Nanobody mutations at the surface of YbgC

The target was the acyl-CoA thioester hydrolase YbgC from Bacteroidota, or possibly one domain of it. The binder was a 115-residue nanobody (VHH), numbered here sequentially along its chain rather than by an antibody scheme.

Target sequence: MIHSTHSIRVRYAETDPMKYVYYGNYATYFELGRVELFRSIGVSYDEIEKQGIWLPVSDYKIKYLKPALYDQKLEIHTFMRKIPGVRIEFEYEIYNENGIKITEASTTLFFLNSETQKVIKCPDFLMKLIEENWKEEEH

Starting nanobody: QVQLQESGGGLVQAGGSLRLSCAASGSVISSSVTTWYRQAPGKQREWVATMQNNGRTDYASSVEGRFTLSRDNAKNTVYLQMNSLKPEDTAVYYCNLHYGRENYWGQGTQVTVSS

Here is the predicted structure of the unmutated complex.
């Protein structure tokens, strides 16, 4: 699997009248997580798109365990646990400054040729980077 | 199961240095995210520093420039070098290792910085 982390500090604009991060804003934290994961294996999301490859999200699941508040520092863990085919799956965990898991999530994306609008398999250049950086889990 | 053993804590005078070790069973450090937390008496546990599996590091602002993470993959160990220690660094330091689907915690090592 591939595992990366990044940190964000909750901004005021991300919170709602209850003082919590608005439930819809978590998707932007996970988008950053995917971007950082790809950077950790040597490719930017922008470089993928410039190769004529789009990655639309088909499925998004999230579980809110504890709220996040303005000015809290959050550590976002992003996991790729399966070698991609036509779909690429990501799992996410958010930890607060106390090391408590506050959020679990997952997204599924699929590879789309931006010119033909056809679903494709993970491109060879990206598959090579994924395989070169793949760490096997031990039990 | 992954087991963690923390070591290197102790008593040191202000301005001194200590090196904490977090040793994991098995060859898991290069495939894991290792995080140091600390908890002072009467306070909540706080994040100190993170080592990603690719070796990228990040630090809390209170320790940046004084603390340095490193690792030895052959020894399956992450180190926290703590320099220019201050009395406010006094705490129990905990190693957390996120590997696969699990979080593993060490038992903690006491660091005491006298003035």
């Amino acid at each position: 699997m591939i595992h990366s982390t990044h940190s964000i500090r909750v901004r005021y604009a991300e919170t709602d009248p209850m003082k919590y991060v608005y439930y819809g804003n978590y998707a932007t934290y996970f988008e950053l997580g995917r971007v950082e994961l790809f950077r950790s294996i040597g490719v930017s999301y922008d470089e993928i798109e410039k190769q004529g490859i789009w990655l639309p999200v088909s499925d998004y699941k999230i579980k809110y365990l504890k709220p996040a508040l303005y000015d809290q520092k959050l550590e976002i863990h992003t996991f790729m646990r399966k070698i991609p085919g036509v779909r690429i799956e990501f799992e996410y965990e958010i930890y607060n400054e106390n090391g408590i898991k506050i959020t679990e999530a997952s997204t599924t994306l699929f590879f789309l040729n931006s010119e033909t609008q056809k679903v494709i398999k993970c491109p060879d250049f990206l598959m090579k980077l994924i395989e070169e950086n793949w760490k096997e889990e031990e039990h | 199961q992954v087991q963690l053993q923390e070591s290197g804590g102790g008593l040191v005078q202000a301005g001194g240095s200590l090196r904490l070790s977090c040793a994991a069973s098995g060859s898991v450090i290069s495939s894991s995210v290792t995080t140091w937390y600390r908890q002072a008496p009467g306070k909540q546990r706080e994040w100190v520093a993170t080592m990603q599996n690719n070796g990228r590091t990040d630090y809390a602002s209170s320790v940046e420039g004084r603390f340095t993470l490193s690792r030895d993959n052959a020894k399956n160990t992450v180190y926290l070098q703590m320099n220019s220690l201050k009395p406010e660094d006094t705490a129990v330091y905990y190693c957390n290792l996120h590997y696969g689907r699990e979080n593993y915690w060490g038992q903690g090592t006491q660091v005491t910085v006298s003035s």

The site spanned target strands, including H3, T5, S7, K73, E75, H77, F79, E93 and Y95, and loops carrying R81, E97 to K101 and E137 to H139. Every structure and binding outcome here was a prediction, with no measured affinity behind it. Each mutant was made from the current lead, initially the starting nanobody, and compared with it.

1. Q52R, in CDR2, ranked better and became the current lead. The glutamine had packed on target T5 and hydrogen-bonded to its side chain and backbone. Arginine gave up the backbone bond but added a salt bridge to target E75. That charge pairing probably outweighed the losses elsewhere: binder T50's hydrogen bond to E75, binder R56's salt bridge to target E36 and binder V33's packing on T5.

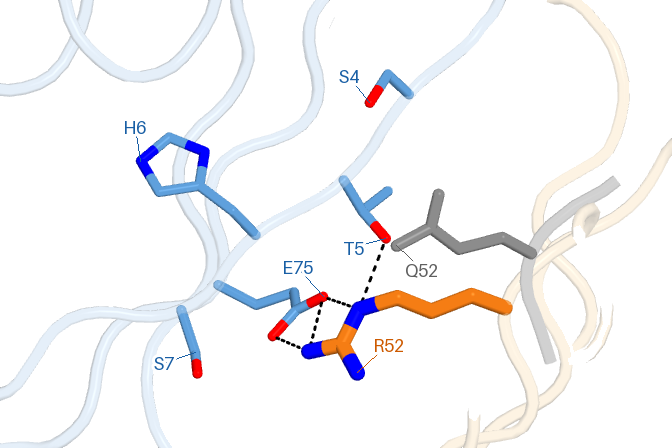
Q52R near target T5 and E75, with the old side chain in gray, the new one in orange and target residues in blue. Only one of the repeated predictions is pictured each time, with dashes for its possible hydrogen bonds; only those that persist from model to model count as bonds in the text.

2. D58E, in CDR2, was predicted to be severely damaging. The aspartate had hydrogen-bonded to target S7 and formed a salt bridge with target K73. Glutamate kept the charge but was one carbon longer, which may have upset that geometry. The mutant could not be placed reliably, so the cause remained uncertain.

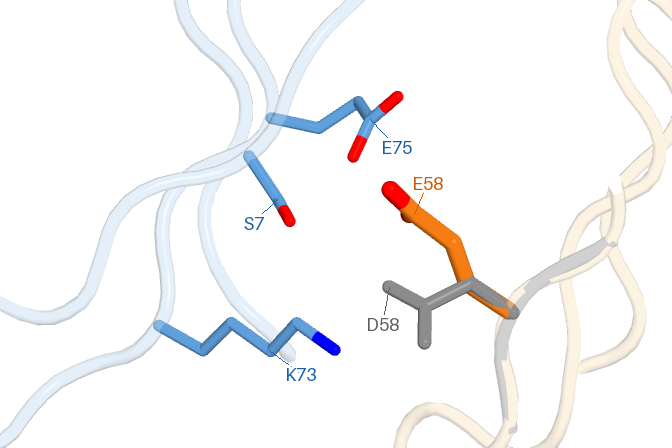
D58E overlaid on the earlier design's pose, with target S7, K73 and E75.

3. S30T, R52N and D58S together ranked far lower. Binder S30, in CDR1, had only grazed target K135, whereas R52 and D58 had paired with target E75 and K73. No dependable binding pose emerged. Neutral replacements could not form those salt bridges, a plausible cause, though no mutation was isolated.

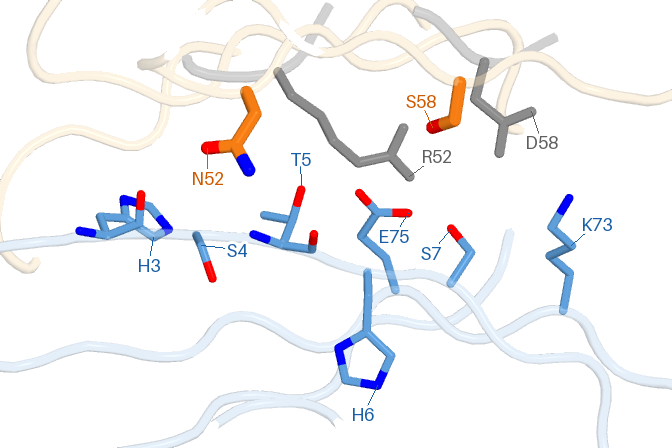
R52N and D58S beside target T5, S7, K73 and E75.

4. The mutant with S31A, Y59H and R101I was expected to be a much weaker binder. Binder S31 had brushed target K135, and Y59 had no steady contact. R101, in CDR3, had packed on the like-charged target R81 and formed a salt bridge with target E91. Isoleucine could not supply that bridge, but with the pose unresolved, any of the mutations could have been responsible.

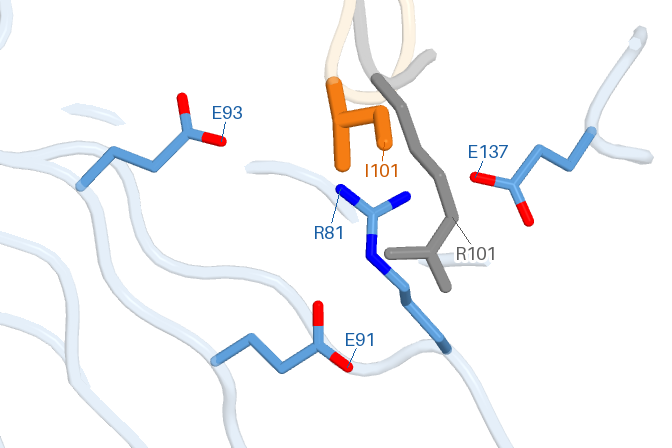
R101I superimposed on the earlier design's pose, near target R81, E91, E93 and E137.

5. D58E, Y99D and N103R together ranked far higher, and all were carried into the current lead. Binder E58 kept the salt bridge to target K73, lost the bond to S7 and lay near the like-charged E75. In CDR3, Y99 had packed on target E138, while D99 scarcely reached target M1. Binder R103 still packed on target Y95 but hydrogen-bonded to the backbone of target G99 instead of to Y95. Binder R101 also left target R81 and E91 and paired with E137. Since D58E alone had fared badly, the gain presumably depended on the CDR3 mutations, whose separate contributions were unknown.

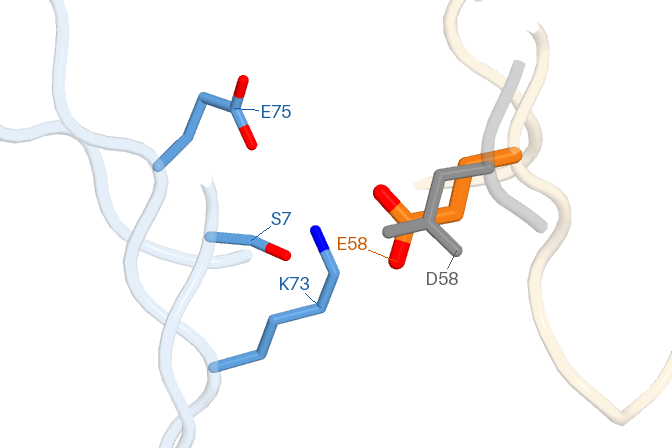
D58E with target S7, K73 and E75.

6. G100Y, in CDR3, ranked far worse. The glycine backbone had hydrogen-bonded to target R81, and the mutant had no trustworthy pose. Tyrosine has the same backbone groups, so the likelier problem was a lack of room or a loop shape that needed glycine's flexibility.

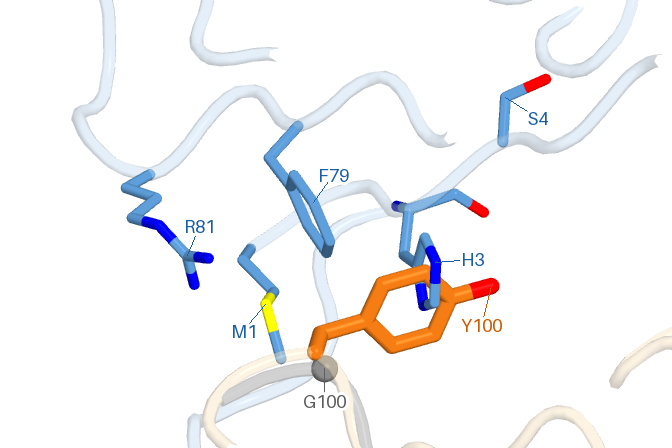
G100Y laid onto the earlier design's pose, near target M1, H3, F79 and R81.

7. Combining S27T, V33I and G100T was predicted to be highly damaging. In CDR1, S27 had lightly touched target E138 and V33 had packed on target H77, while G100 had bonded to target R81. The placement of the mutant was uncertain. Losing the glycine again was a reasonable suspect, but the other mutations also added bulk.

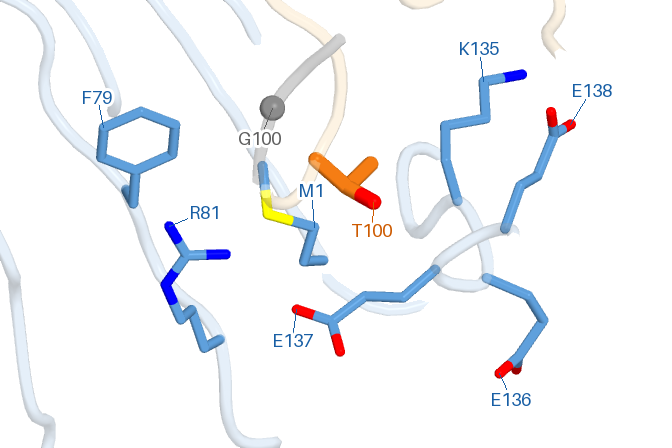
G100T among target F79, R81 and K135 to E138.

8. With S31D, R52N and E58T, the nanobody was expected to be a weaker binder. Binder D31 gained a salt bridge to target K135, where serine had no steady contact. N52 kept a hydrogen bond to target T5 but lost the bridge to E75, and T58 lost the bridge to target K73. Binder T50 regained its bond to E75, and V33 its packing on T5. These gains apparently did not make up for the lost CDR2 charge pairs.

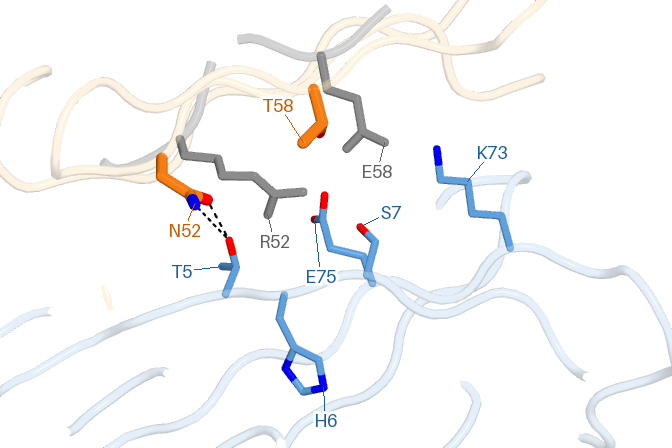
R52N and E58T beside target T5, K73 and E75.

9. V33Q, R52Q and D99L ranked much lower as a set, with no reliable pose. They put a polar group where valine had packed on target H77, removed the charge facing target E75 and placed a hydrophobic residue at a marginal contact with target M1. Reversing the first mutant's gain probably contributed, but its share could not be separated.

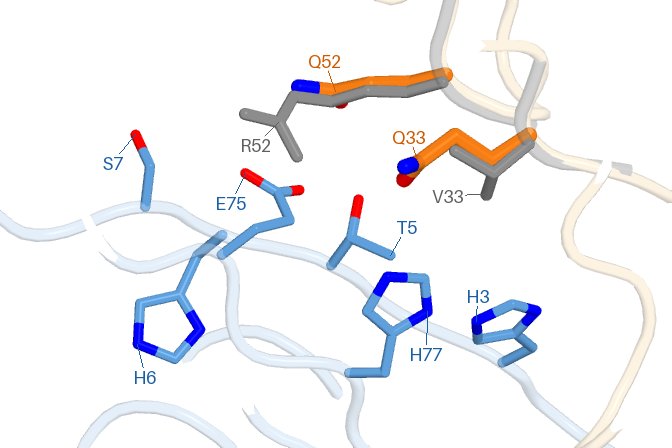
R52Q and V33Q overlaid on the earlier design's pose, with target T5, E75 and H77.

10. N53G, in CDR2, ranked far worse. The asparagine had hydrogen-bonded to both the backbone and the side chain of target H3, whereas glycine made no lasting contact. The amide therefore seemed to be an important anchor, although glycine may also have loosened the loop.

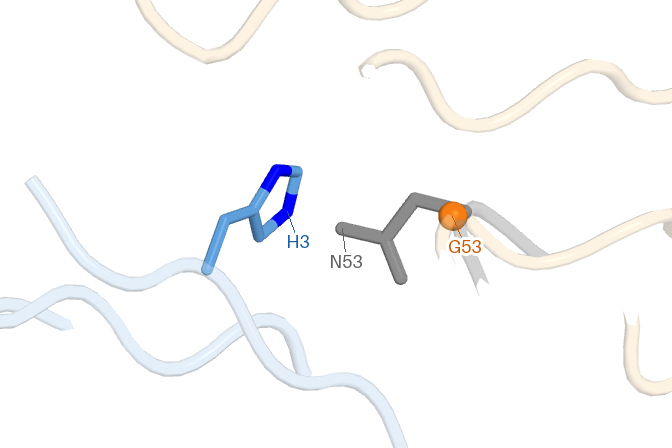
N53G next to target H3.

11. V33I, now on its own, ranked lower. Valine had packed on target H77, but isoleucine packed on target H3 and T5 instead, and binder R103 gained a hydrogen bond to target Y95. The extra carbon may have spoiled the fit against H77, though the contacts did not fully explain the drop.

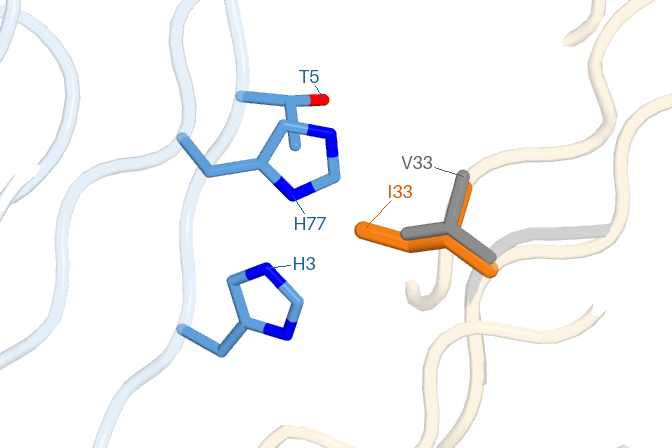
V33I with target H3, T5 and H77.

12. The E58R, D99F and R101E mutant was expected to be a far weaker binder and could not be positioned with confidence. Binder E58 had paired with target K73, and R101 with target E137, so both reversals would have turned attraction into repulsion in the old pose. That was a likely cause, although the bulky F99, near target M1, could also have mattered.

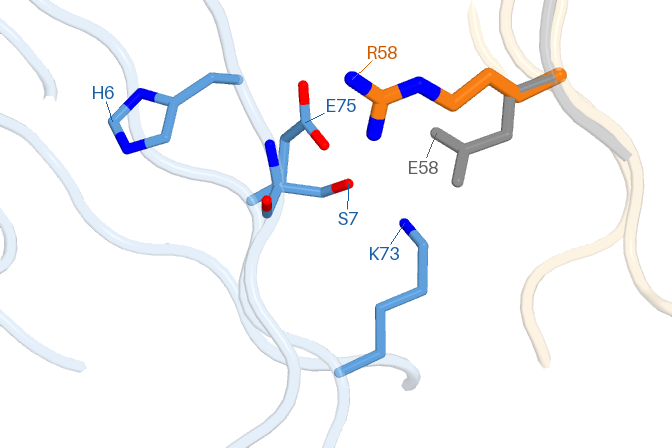
E58R placed on the earlier design's pose, near target S7, K73 and E75.

13. V28L, in CDR1, was predicted to be tolerated, ranking about the same, and was not carried forward. Valine had packed on target E138, while leucine made no consistent contact. That packing evidently added little.

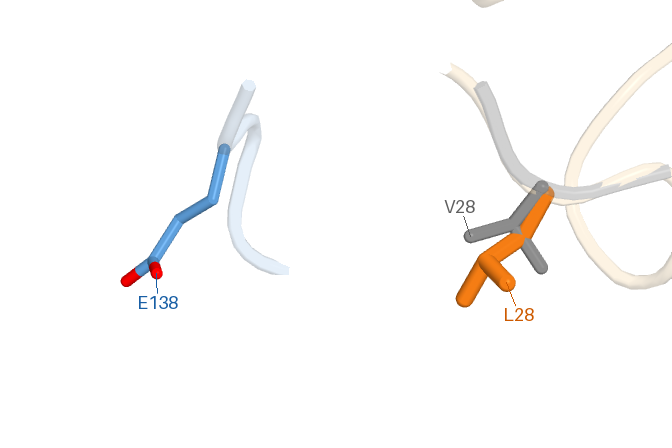
V28L near target E138.

14. S31V, R52Y and R103K together ranked much worse, and the pose was left in doubt. Binder S31 had no steady contact to lose. Tyrosine could not replace R52's salt bridge to target E75, and lysine, though still positive, lacked the flat guanidinium group that may have suited R103's contacts with target Y95 and G99. Either loss could have contributed.

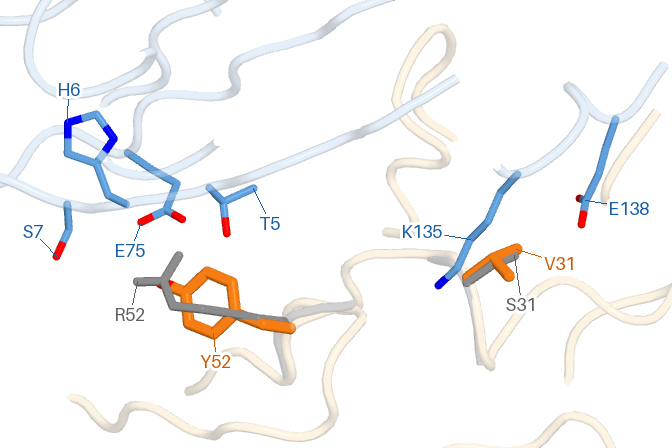
R52Y and S31V superimposed on the earlier design's pose, with target T5, E75, K135 and E138.

15. G100D was predicted to be very damaging. An aspartate might in principle have paired with target R81, to which the glycine backbone had bonded, yet no convincing pose appeared. Together with the tyrosine and threonine mutants, this suggested a constraint of space or backbone shape that a complementary charge could not overcome.

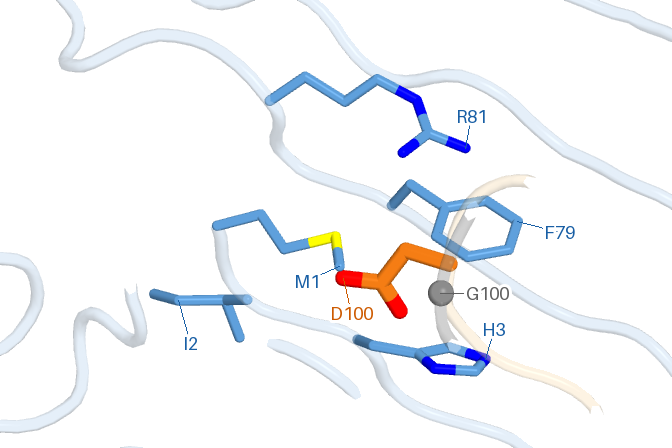
G100D laid onto the earlier design's pose, near target M1, H3, F79 and R81.

16. H98L, in CDR3, ranked far lower. The histidine had packed among target H3, H77, F79 and Y95 and hydrogen-bonded to target E93. The leucine mutant had no well-defined pose. Hydrophobic bulk alone was apparently a poor substitute for a flat ring that could also form a hydrogen bond.

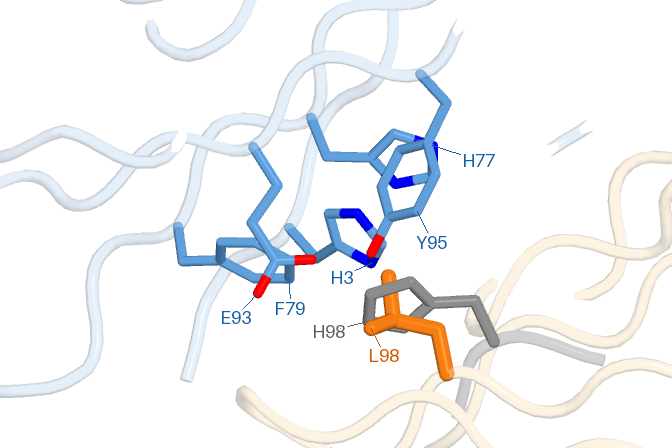
H98L among target H3, H77, F79, E93 and Y95.

The best design overall was mutant 5, carrying Q52R, D58E, Y99D and N103R. It ranked far better than the starting nanobody and had a confidently predicted interface.

Final nanobody: QVQLQESGGGLVQAGGSLRLSCAASGSVISSSVTTWYRQAPGKQREWVATMRNNGRTEYASSVEGRFTLSRDNAKNTVYLQMNSLKPEDTAVYYCNLHDGRERYWGQGTQVTVSS

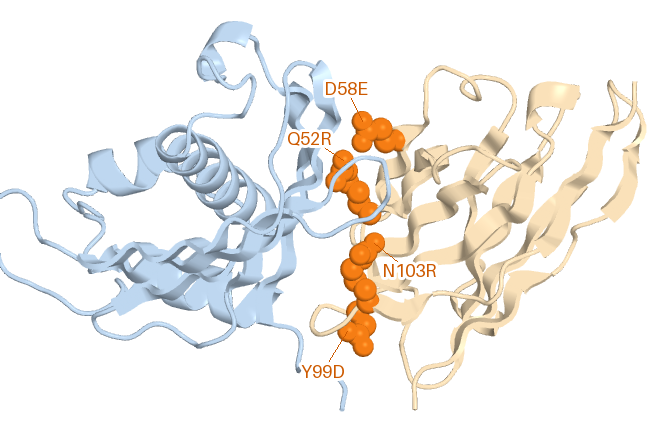
The whole final complex, with the target in pale blue, the binder in pale orange and side chains that differ from the start as orange spheres.

Against this target, the predictions favored histidine at binder position 98 for the aromatic patch and E93, glycine at 100 beside R81, asparagine at 53 for H3, a compact valine at 33 against H77, and arginine at 52 for E75. Less directly, they supported an acid at binder 58 facing K73 and arginines at 101 and 103, facing E137 and Y95. Glutamate at 58 was favored only alongside the mutations at 99 and 103. Binder framework residues Y37, R45 and W47 held the target's E97 to G99 loop but were never varied, while binder position 28 appeared to matter little.

The predictions argued against adding a side chain at binder position 100, enlarging 33, removing the polar groups at 53 or 98 and, mostly from combined mutants, neutralizing or reversing the charges that paired with target K73, E75 and E137.